The target is a DUF2642 domain-containing protein from Lacticaseibacillus, possibly just one domain of it: MAQRPEEITNLLQDALHTQHEVAINTIDRHRLKGRVVDIEAATVKPYNERGVITVATGRGAKRIQAYAISQIKYN

Our starting binder is a nanobody of 122 residues: QVQLQESGGGLVQAGGSLRLSCAASGSTSGIFLMGWYRQAPGKEREFVATISRGGSTYYADSVKGRFTISRDNAKNTVYLQMNSLKPEDTAVYYCAVRALGPDNPLAIYTYWGQGTQVTVSS

Computed backbone of the complex, before any changes:
């Protein structure tokens, strides 16, 4: 079942606030695990729900476009 | 180490406004999240609001629409604008920050301020 964009957005916000580790799959089939440490919201409609997500991983910080996330779950 | 200093608390009538400030000093480069919590007498400390370095904000339902969190990155300072205050908002308000460890990006530290009293009279 595909994860809805609203669910992804809500879980990113919750993960940032709670600092639980997450597992993220991207639409180009990359996987990463870490903690969400920043969310930079888009300022231009219709992209106001898009943003840049910064994830702290064991291999350093990774910046991901929010729209590129196909799945996020708590790990 | 991060040191936090809150200010701006006080006594205010219901319907009034206060602006809290919290300045972070010390090793601040790793700070990625700043926020406010509060604790009323006899209750557990509860979440109020957070703001990320990138400006993403998150609020407790009880304060949405009345409180606004903001930050000044140049001063490493977070603010809480509290409008339409109610007696139920009476509490000690604590600033908190989360910071990444300098040598281990998976190490996350939480630092707390000393608290500032907010009292809202009816």
């Amino acid at each position: 079942m595909a994860q809805r964009p609203e669910e992804i957005t809500n879980l990113l916000q919750d993960a940032l606030h709670t600092q639980h580790e997450v597992a993220i799959n991207t639409i180009d089939r990359h996987r990463l695990k870490g903690r969400v440490v920043d969310i930079e919201a888009a300022t231009v409609k219709p992209y106001n729900e898009r943003g840049v997500i910064t994830v702290a991983t064991g291999r350093g910080a990774k910046r991901i476009q929010a729209y590129a996330i196909s799945q996020i779950k708590y790990n | 180490q991060v040191q936090l200093q809150e200010s701006g608390g006080g006594l205010v009538q219901a319907g009034g406004s206060l602006r809290l400030s919290c300045a972070a000093s010390g090793s601040t480069s790793g700070i990625f999240l700043m926020g406010w919590y509060r604790q009323a007498p006899g209750k557990e400390r509860e979440f109020v609001a957070t703001i990320s370095r990138g400006g993403s904000t998150y609020y407790a339902d009880s304060v949405k629409g009345r409180f606004t969190i903001s930050r000044d990155n140049a001063k490493n300072t977070v603010y809480l604008q509290m409008n339409s205050l109610k007696p139920e908002d009476t509490a000690v308000y604590y600033c908190a920050v989360r910071a990444l460890g300098p040598d281990n990006p998976l190490a996350i530290y939480t630092y707390w301020g000393q608290g500032t009293q907010v009292t809202v009279s009816s």

The site spans the target's helical Q13, L16 and H17, its strand residues G34 to E40 and A56, and its loop residues Q19, E21, T57 and G58. The nanobody meets it with all three CDR loops and the framework residue F47. Numbering is sequential along each chain, with no antibody scheme. Every structure is a model, and every verdict on binding comes from a computed assessment of the interface, not a measurement. Each round edits the best design so far, the parent.

We begin with F32M+S56N. In CDR1, F32 rests against the target's Q19 and V37; in CDR2, S56 hydrogen-bonds to its Q13 and touches I39. The pair is computed to be unfavorable. The variant cannot be placed reliably, so we have no new contacts to read, and either edit could be responsible.

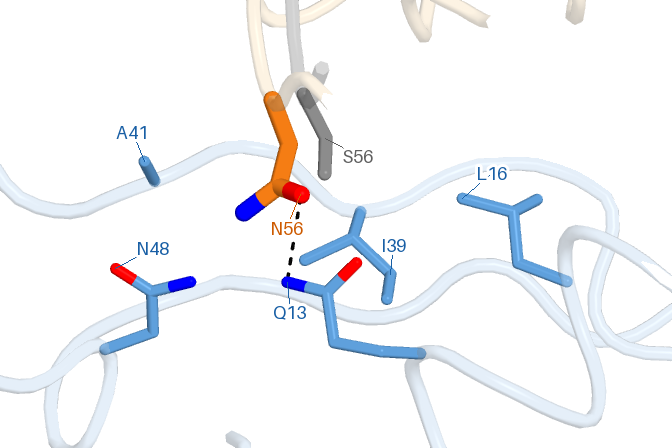
S56N near the target's Q13, L16 and I39, with the old side chain gray, the new one orange and target residues blue. The close-ups each come from a single predicted structure, whose polar contacts are dashed; the text goes by what most predictions agree on, which may be fewer bonds.

Round two is F32Y+R98Y, changing F32 along with R98, a CDR3 residue that also lies against the target's Q19. This too comes out unfavorable in the calculation. The pose is uncertain; two tyrosines might crowd the same glutamine, but that is conjecture.

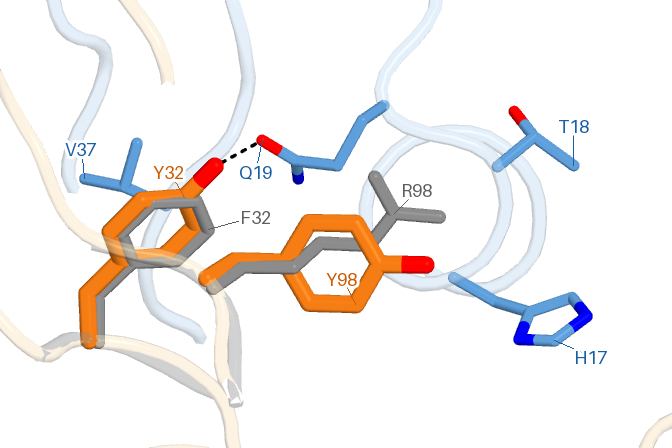
F32Y+R98Y beside the target's H17, T18, Q19 and V37.

Now take F32Y alone, adding a hydroxyl to the ring beside the target's Q19 and V37. The computed effect is neutral, and the parent stays. Y32 keeps the V37 contact and hydrogen-bonds to Q19. Since this tyrosine is tolerated, round two's trouble probably involves R98Y.

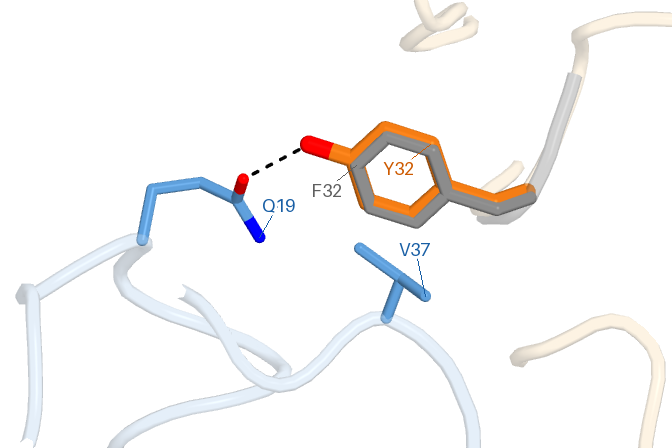
F32Y with the target's Q19 and V37.

Next comes F32D+R53K+S56Y. Besides F32 on the target's Q19 and V37, and S56 on its Q13 and I39, this changes R53, which only grazes D38. The combination is computed to be unfavorable. No dependable pose emerges. Putting a charge against a valine is a plausible cost, though the edits cannot be separated.

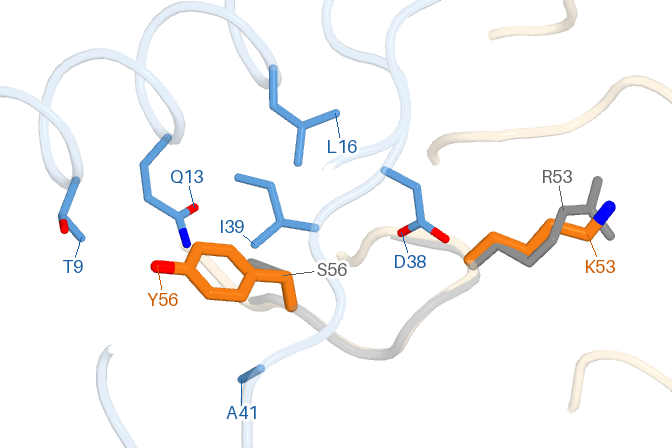
S56Y and R53K, overlaid on the parent's pose, near the target's Q13, D38 and I39.

Round five is S52Q+Y58K+R98A. The binder's S52 hydrogen-bonds to the target's D38 and the backbone of I39, while Y58 leans on H17 and R98 on Q19. The prediction is unfavorable, with no trustworthy placement. Glutamine may be too long to reproduce serine's close bonds, but all three edits remain suspects.

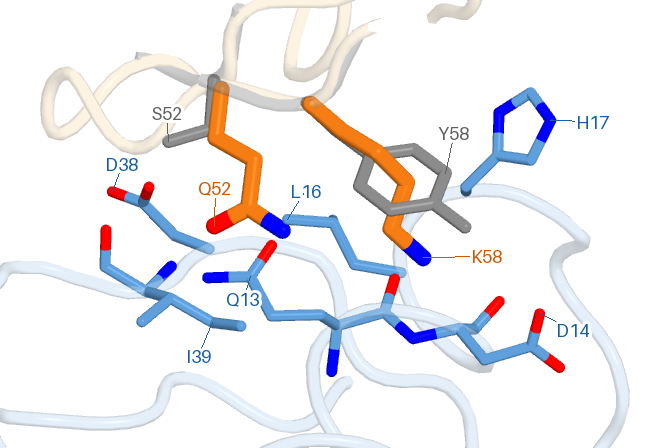
S52Q and Y58K, overlaid on the parent's pose, with the target's D14, H17, D38 and I39.

With F32L+S52M, we replace the ring by the target's Q19 and V37 and the serine bonded to its D38 and I39. Together they are computed to be unfavorable. The model settles on no clear pose. Methionine has no hydroxyl to offer the aspartate, which could be part of the reason.

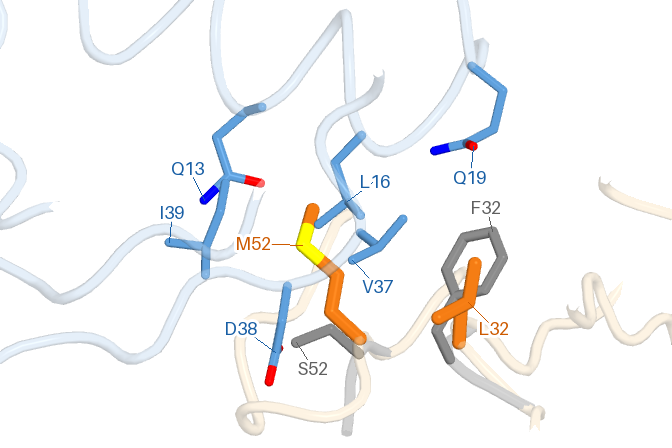
F32L+S52M, overlaid on the parent's pose, near the target's Q19, V37, D38 and I39.

Round seven tries G55N+S56D, where G55 brushes the target's I39 and S56 bonds to Q13. The calculation finds essentially no change, so we keep the parent. N55 still only skims I39. D56 retains the Q13 bond, touches I39 and forms a salt bridge with the target's R50. Perhaps the cost of shedding water offsets that new pairing.

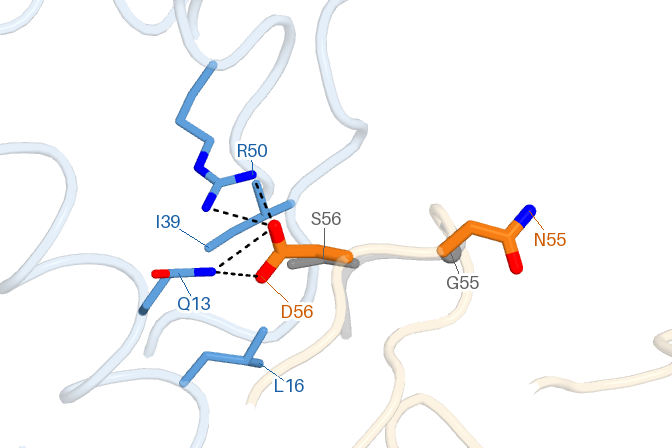
G55N+S56D with the target's Q13, L16, I39 and R50.

Then we have T50V+S56R+I108L. The binder's T50 is in faint contact with the target's H17, S56 sits by Q13 and I39, and I108, in CDR3, lies against R35. This set is computed to be unfavorable. With its placement unresolved, the contacts cannot tell us why.

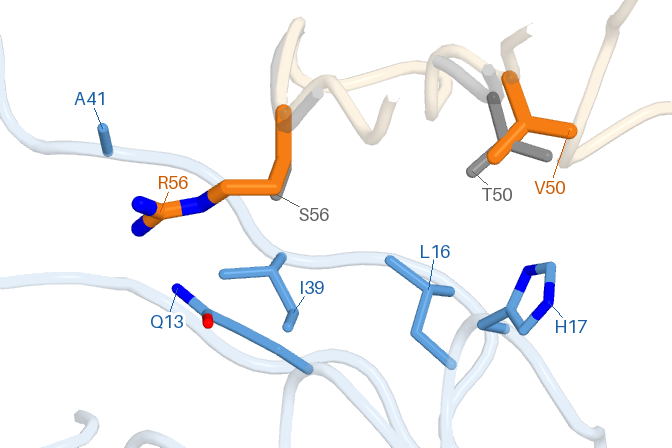
S56R and T50V near the target's Q13, L16, H17 and I39.

Round nine, F32Y+S52T, revisits the ring on the target's Q19 and V37 and adds a methyl to the serine at D38 and I39. The computed result is unfavorable, and the pose is unreliable. Because F32Y alone is neutral, suspicion falls on S52T. Threonine keeps the hydroxyl, so its branch may simply lack room.

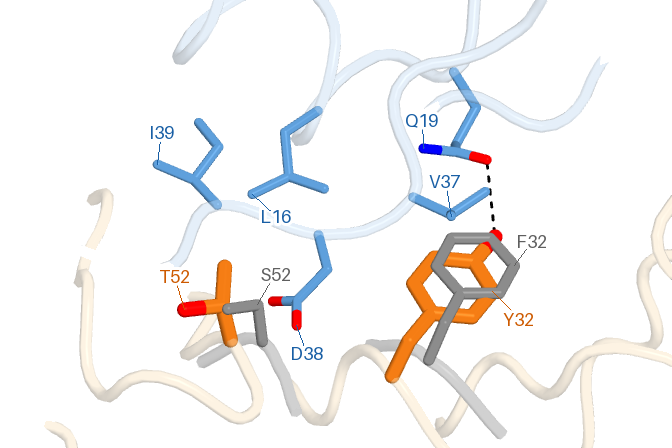
F32Y+S52T beside the target's Q19, V37, D38 and I39.

In round ten, Y58K+I108V changes the binder's tyrosine on the target's H17 and shortens its isoleucine on R35. The pair is computed to be favorable and becomes the parent. K58 stays against H17 and reaches the target's D14 for a salt bridge, while V108 only grazes Q19 and R35. Elsewhere, the binder's T50 gains a hydrogen bond to H17, and its P105 meets the target's G58. Charge pairing is an attractive explanation, though neither edit is tested alone.

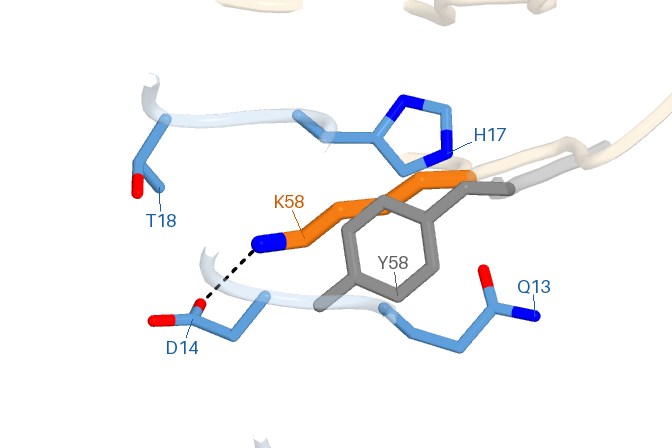
Y58K with the target's Q13, D14, H17 and T18.

From there we try S52E+R53A. S52 now touches the target's L16 as well as bonding to D38, and R53 is marginally in contact with D38. The prediction is strongly unfavorable. There is no credible pose to inspect, but placing a negative charge beside an aspartate while removing a nearby positive one would be expected to repel it.

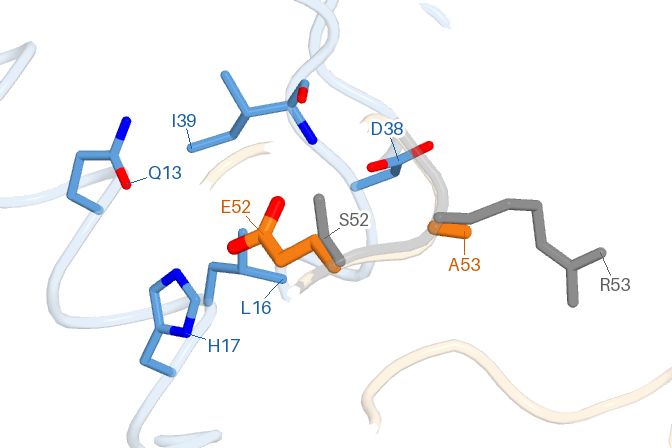
S52E+R53A, overlaid on the parent's pose, near the target's L16, D38 and I39.

Round twelve is F32Y+T57L+P105R. The binder's F32 contacts the target's Q19 and V37, its T57 skims Q13 and H17, and its P105 rests on G58. These are computed to be favorable, and all three carry forward. Y32 lies on V37, L57 remains peripheral, and R105 just brushes the target's T57. The new contacts arise elsewhere: the binder's R98 bonds to the backbone of H17, and L106 meets G34. That suggests CDR3 settles differently, without showing which edit is responsible.

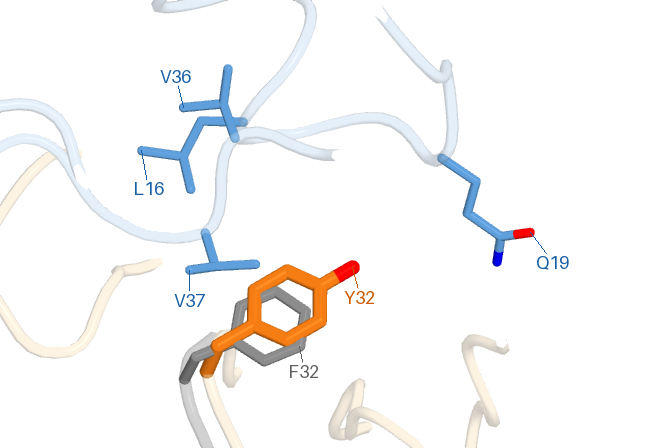
F32Y among the target's L16, Q19, V36 and V37.

Next is A107E, at a CDR3 position with no lasting target contact. It is computed to be favorable, giving us a new parent. E107 makes no steady contact either, so the interface does not explain the gain. An effect on loop shape or longer-range electrostatics is possible.

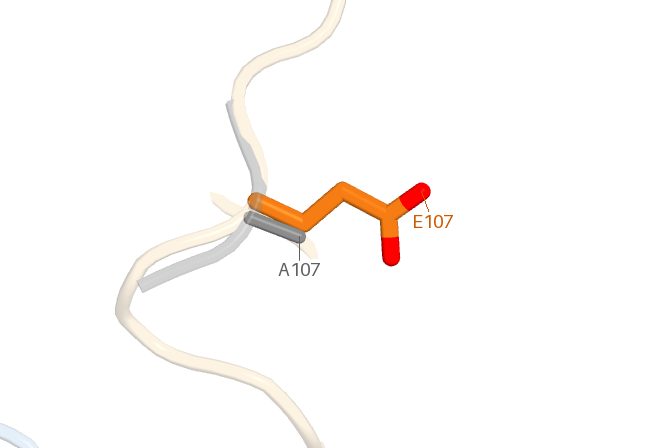
A107E, with no target residue close enough to be drawn.

Round fourteen brings Y32F+R98G+R105P. Y32 sits on the target's V37; R98 bonds to the backbone of H17 and T18 and lies along T18 and Q19; R105 has no persistent partner. By the calculation this is very unfavorable, leaving the pose undetermined. Glycine gives up all of R98's side-chain contacts and may loosen the loop, but undoing two inherited edits could also matter.

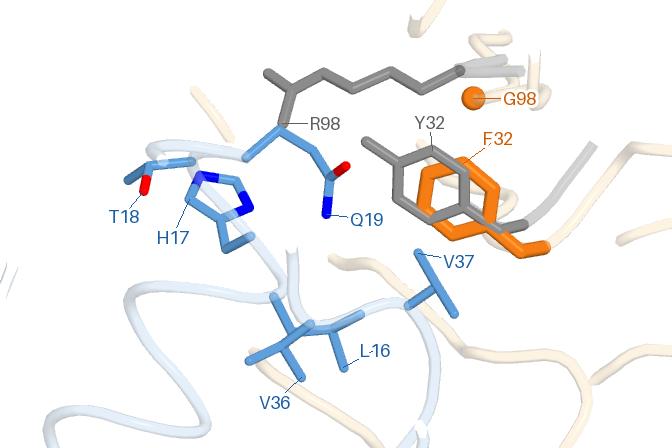
Y32F and R98G near the target's H17, T18, Q19 and V37.

Now consider S52F+L106P. S52 contacts the target's L16 and D38. L106 nestles against its G34, A56 and T57, and bonds to R35 through the binder's backbone. The pair is computed to be strongly unfavorable, with no convincing pose. Either edit could hurt: phenylalanine puts bulk in place of a hydroxyl, and proline has no backbone NH to donate.

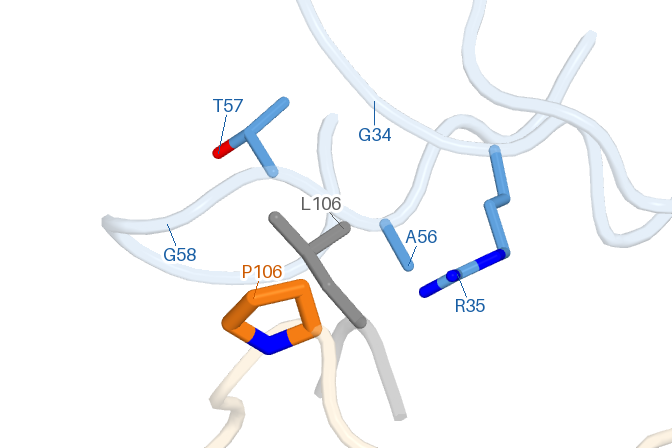
L106P with the target's G34, R35, A56, T57 and G58.

Round sixteen is S56W+R98Q. In this parent, S56 hydrogen-bonds to the target's H17, and R98 engages H17, T18 and Q19. The computed outcome is favorable, and we adopt both edits. W56 spreads across the target's Q13, L16, H17 and I39, while Q98 keeps only Q19. The binder's Y32 gains contact with L16, F47 with H17, and N104 with the target's G58; meanwhile L33 and T50 lose H17, and S52 loses L16. Covering that partly hydrophobic patch with a broad ring plausibly outweighs the lost bonds, although Q98 may contribute.

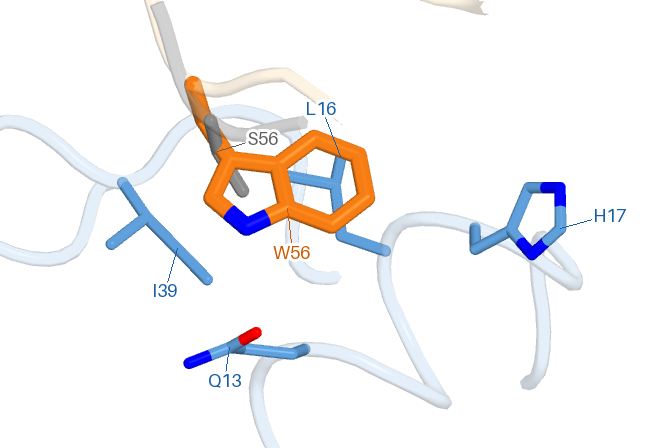
S56W against the target's Q13, L16, H17 and I39.

We follow with L33Y+S52P+Q98F, whose old residues meet the target's L16, D38 and Q19, respectively. The trio is computed to be highly unfavorable. The binder cannot be positioned with any assurance. Proline removes the hydroxyl at D38 and constrains CDR2, and the two added rings may crowd their neighbors.

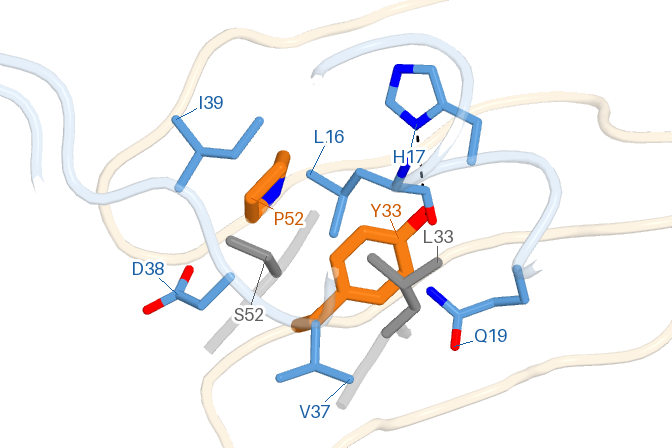
L33Y and S52P near the target's L16, H17, D38 and I39.

In round eighteen, W56S+L106F replaces the tryptophan over the target's Q13, L16, H17 and I39, and the leucine by its R35, A56 and T57. The calculation makes this markedly unfavorable. S56 only bonds to Q13. F106 keeps the backbone bond to R35 and touches the target's G34 and T57, but not A56. The binder's L33 and T50 regain H17, and R105 bonds to the backbone of the target's G58 as N104 leaves it. Losing the tryptophan's coverage is a likely cause, though F106 may share the blame.

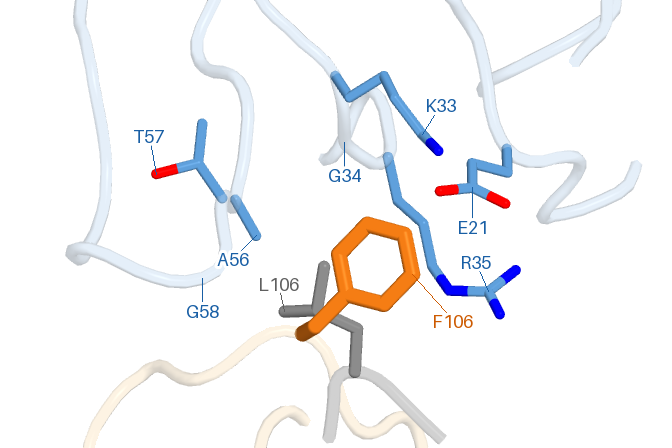
L106F with the target's G34, R35, A56, T57 and G58.

Round nineteen is G54Y, at a CDR2 glycine whose backbone hydrogen-bonds to the target's D38. This single edit is computed to be strongly unfavorable, and no reliable pose remains. The loop probably needs glycine's backbone freedom, or its small size, to approach the aspartate.

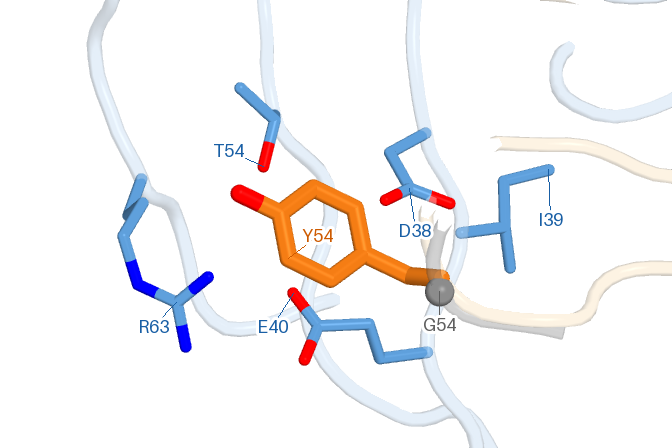
G54Y, overlaid on the parent's pose, near the target's D38, I39 and E40.

The best design overall is therefore the one from round sixteen, carrying F32Y+S56W+T57L+Y58K+R98Q+P105R+A107E+I108V. Its interface is modelled with confidence, and it is predicted to bind far better than the start: QVQLQESGGGLVQAGGSLRLSCAASGSTSGIYLMGWYRQAPGKEREFVATISRGGWLKYADSVKGRFTISRDNAKNTVYLQMNSLKPEDTAVYYCAVQALGPDNRLEVYTYWGQGTQVTVSS

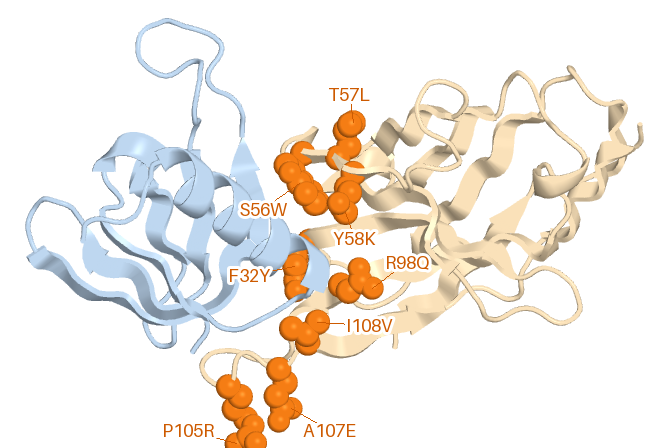
The final complex, with the target pale blue, the binder pale orange and the side chains that differ from the start as orange spheres.

So what does this target want? The predictions favor a compact CDR2 at its D38, with the binder's S52 and the backbone of G54 supplying hydrogen bonds. Tyrosine at 54 is costly by itself, and every variant replacing S52 fares worse, though always alongside other edits.

Around the target's Q13, L16, H17 and I39, they favor broad nonpolar coverage: tryptophan at binder position 56, with L33 and F47 nearby and an aromatic ring at 32 reaching V37. Lysine suits binder position 58, against H17, although its salt bridge to D14 does not persist in the final model.

In CDR3, they favor a polar side chain at 98, glutamine or arginine, beside the target's Q19, and leucine at 106, with its backbone bonded to the target's R35 and its side chain on A56 and T57. The binder's N104 and V108 complete that edge, and glutamate at 107 is predicted to help without a steady contact. Avoid bulk or negative charge facing D38. Be wary, too, of proline at 106 and of aromatic or very small residues at 98, remembering that the evidence against those comes from combined edits.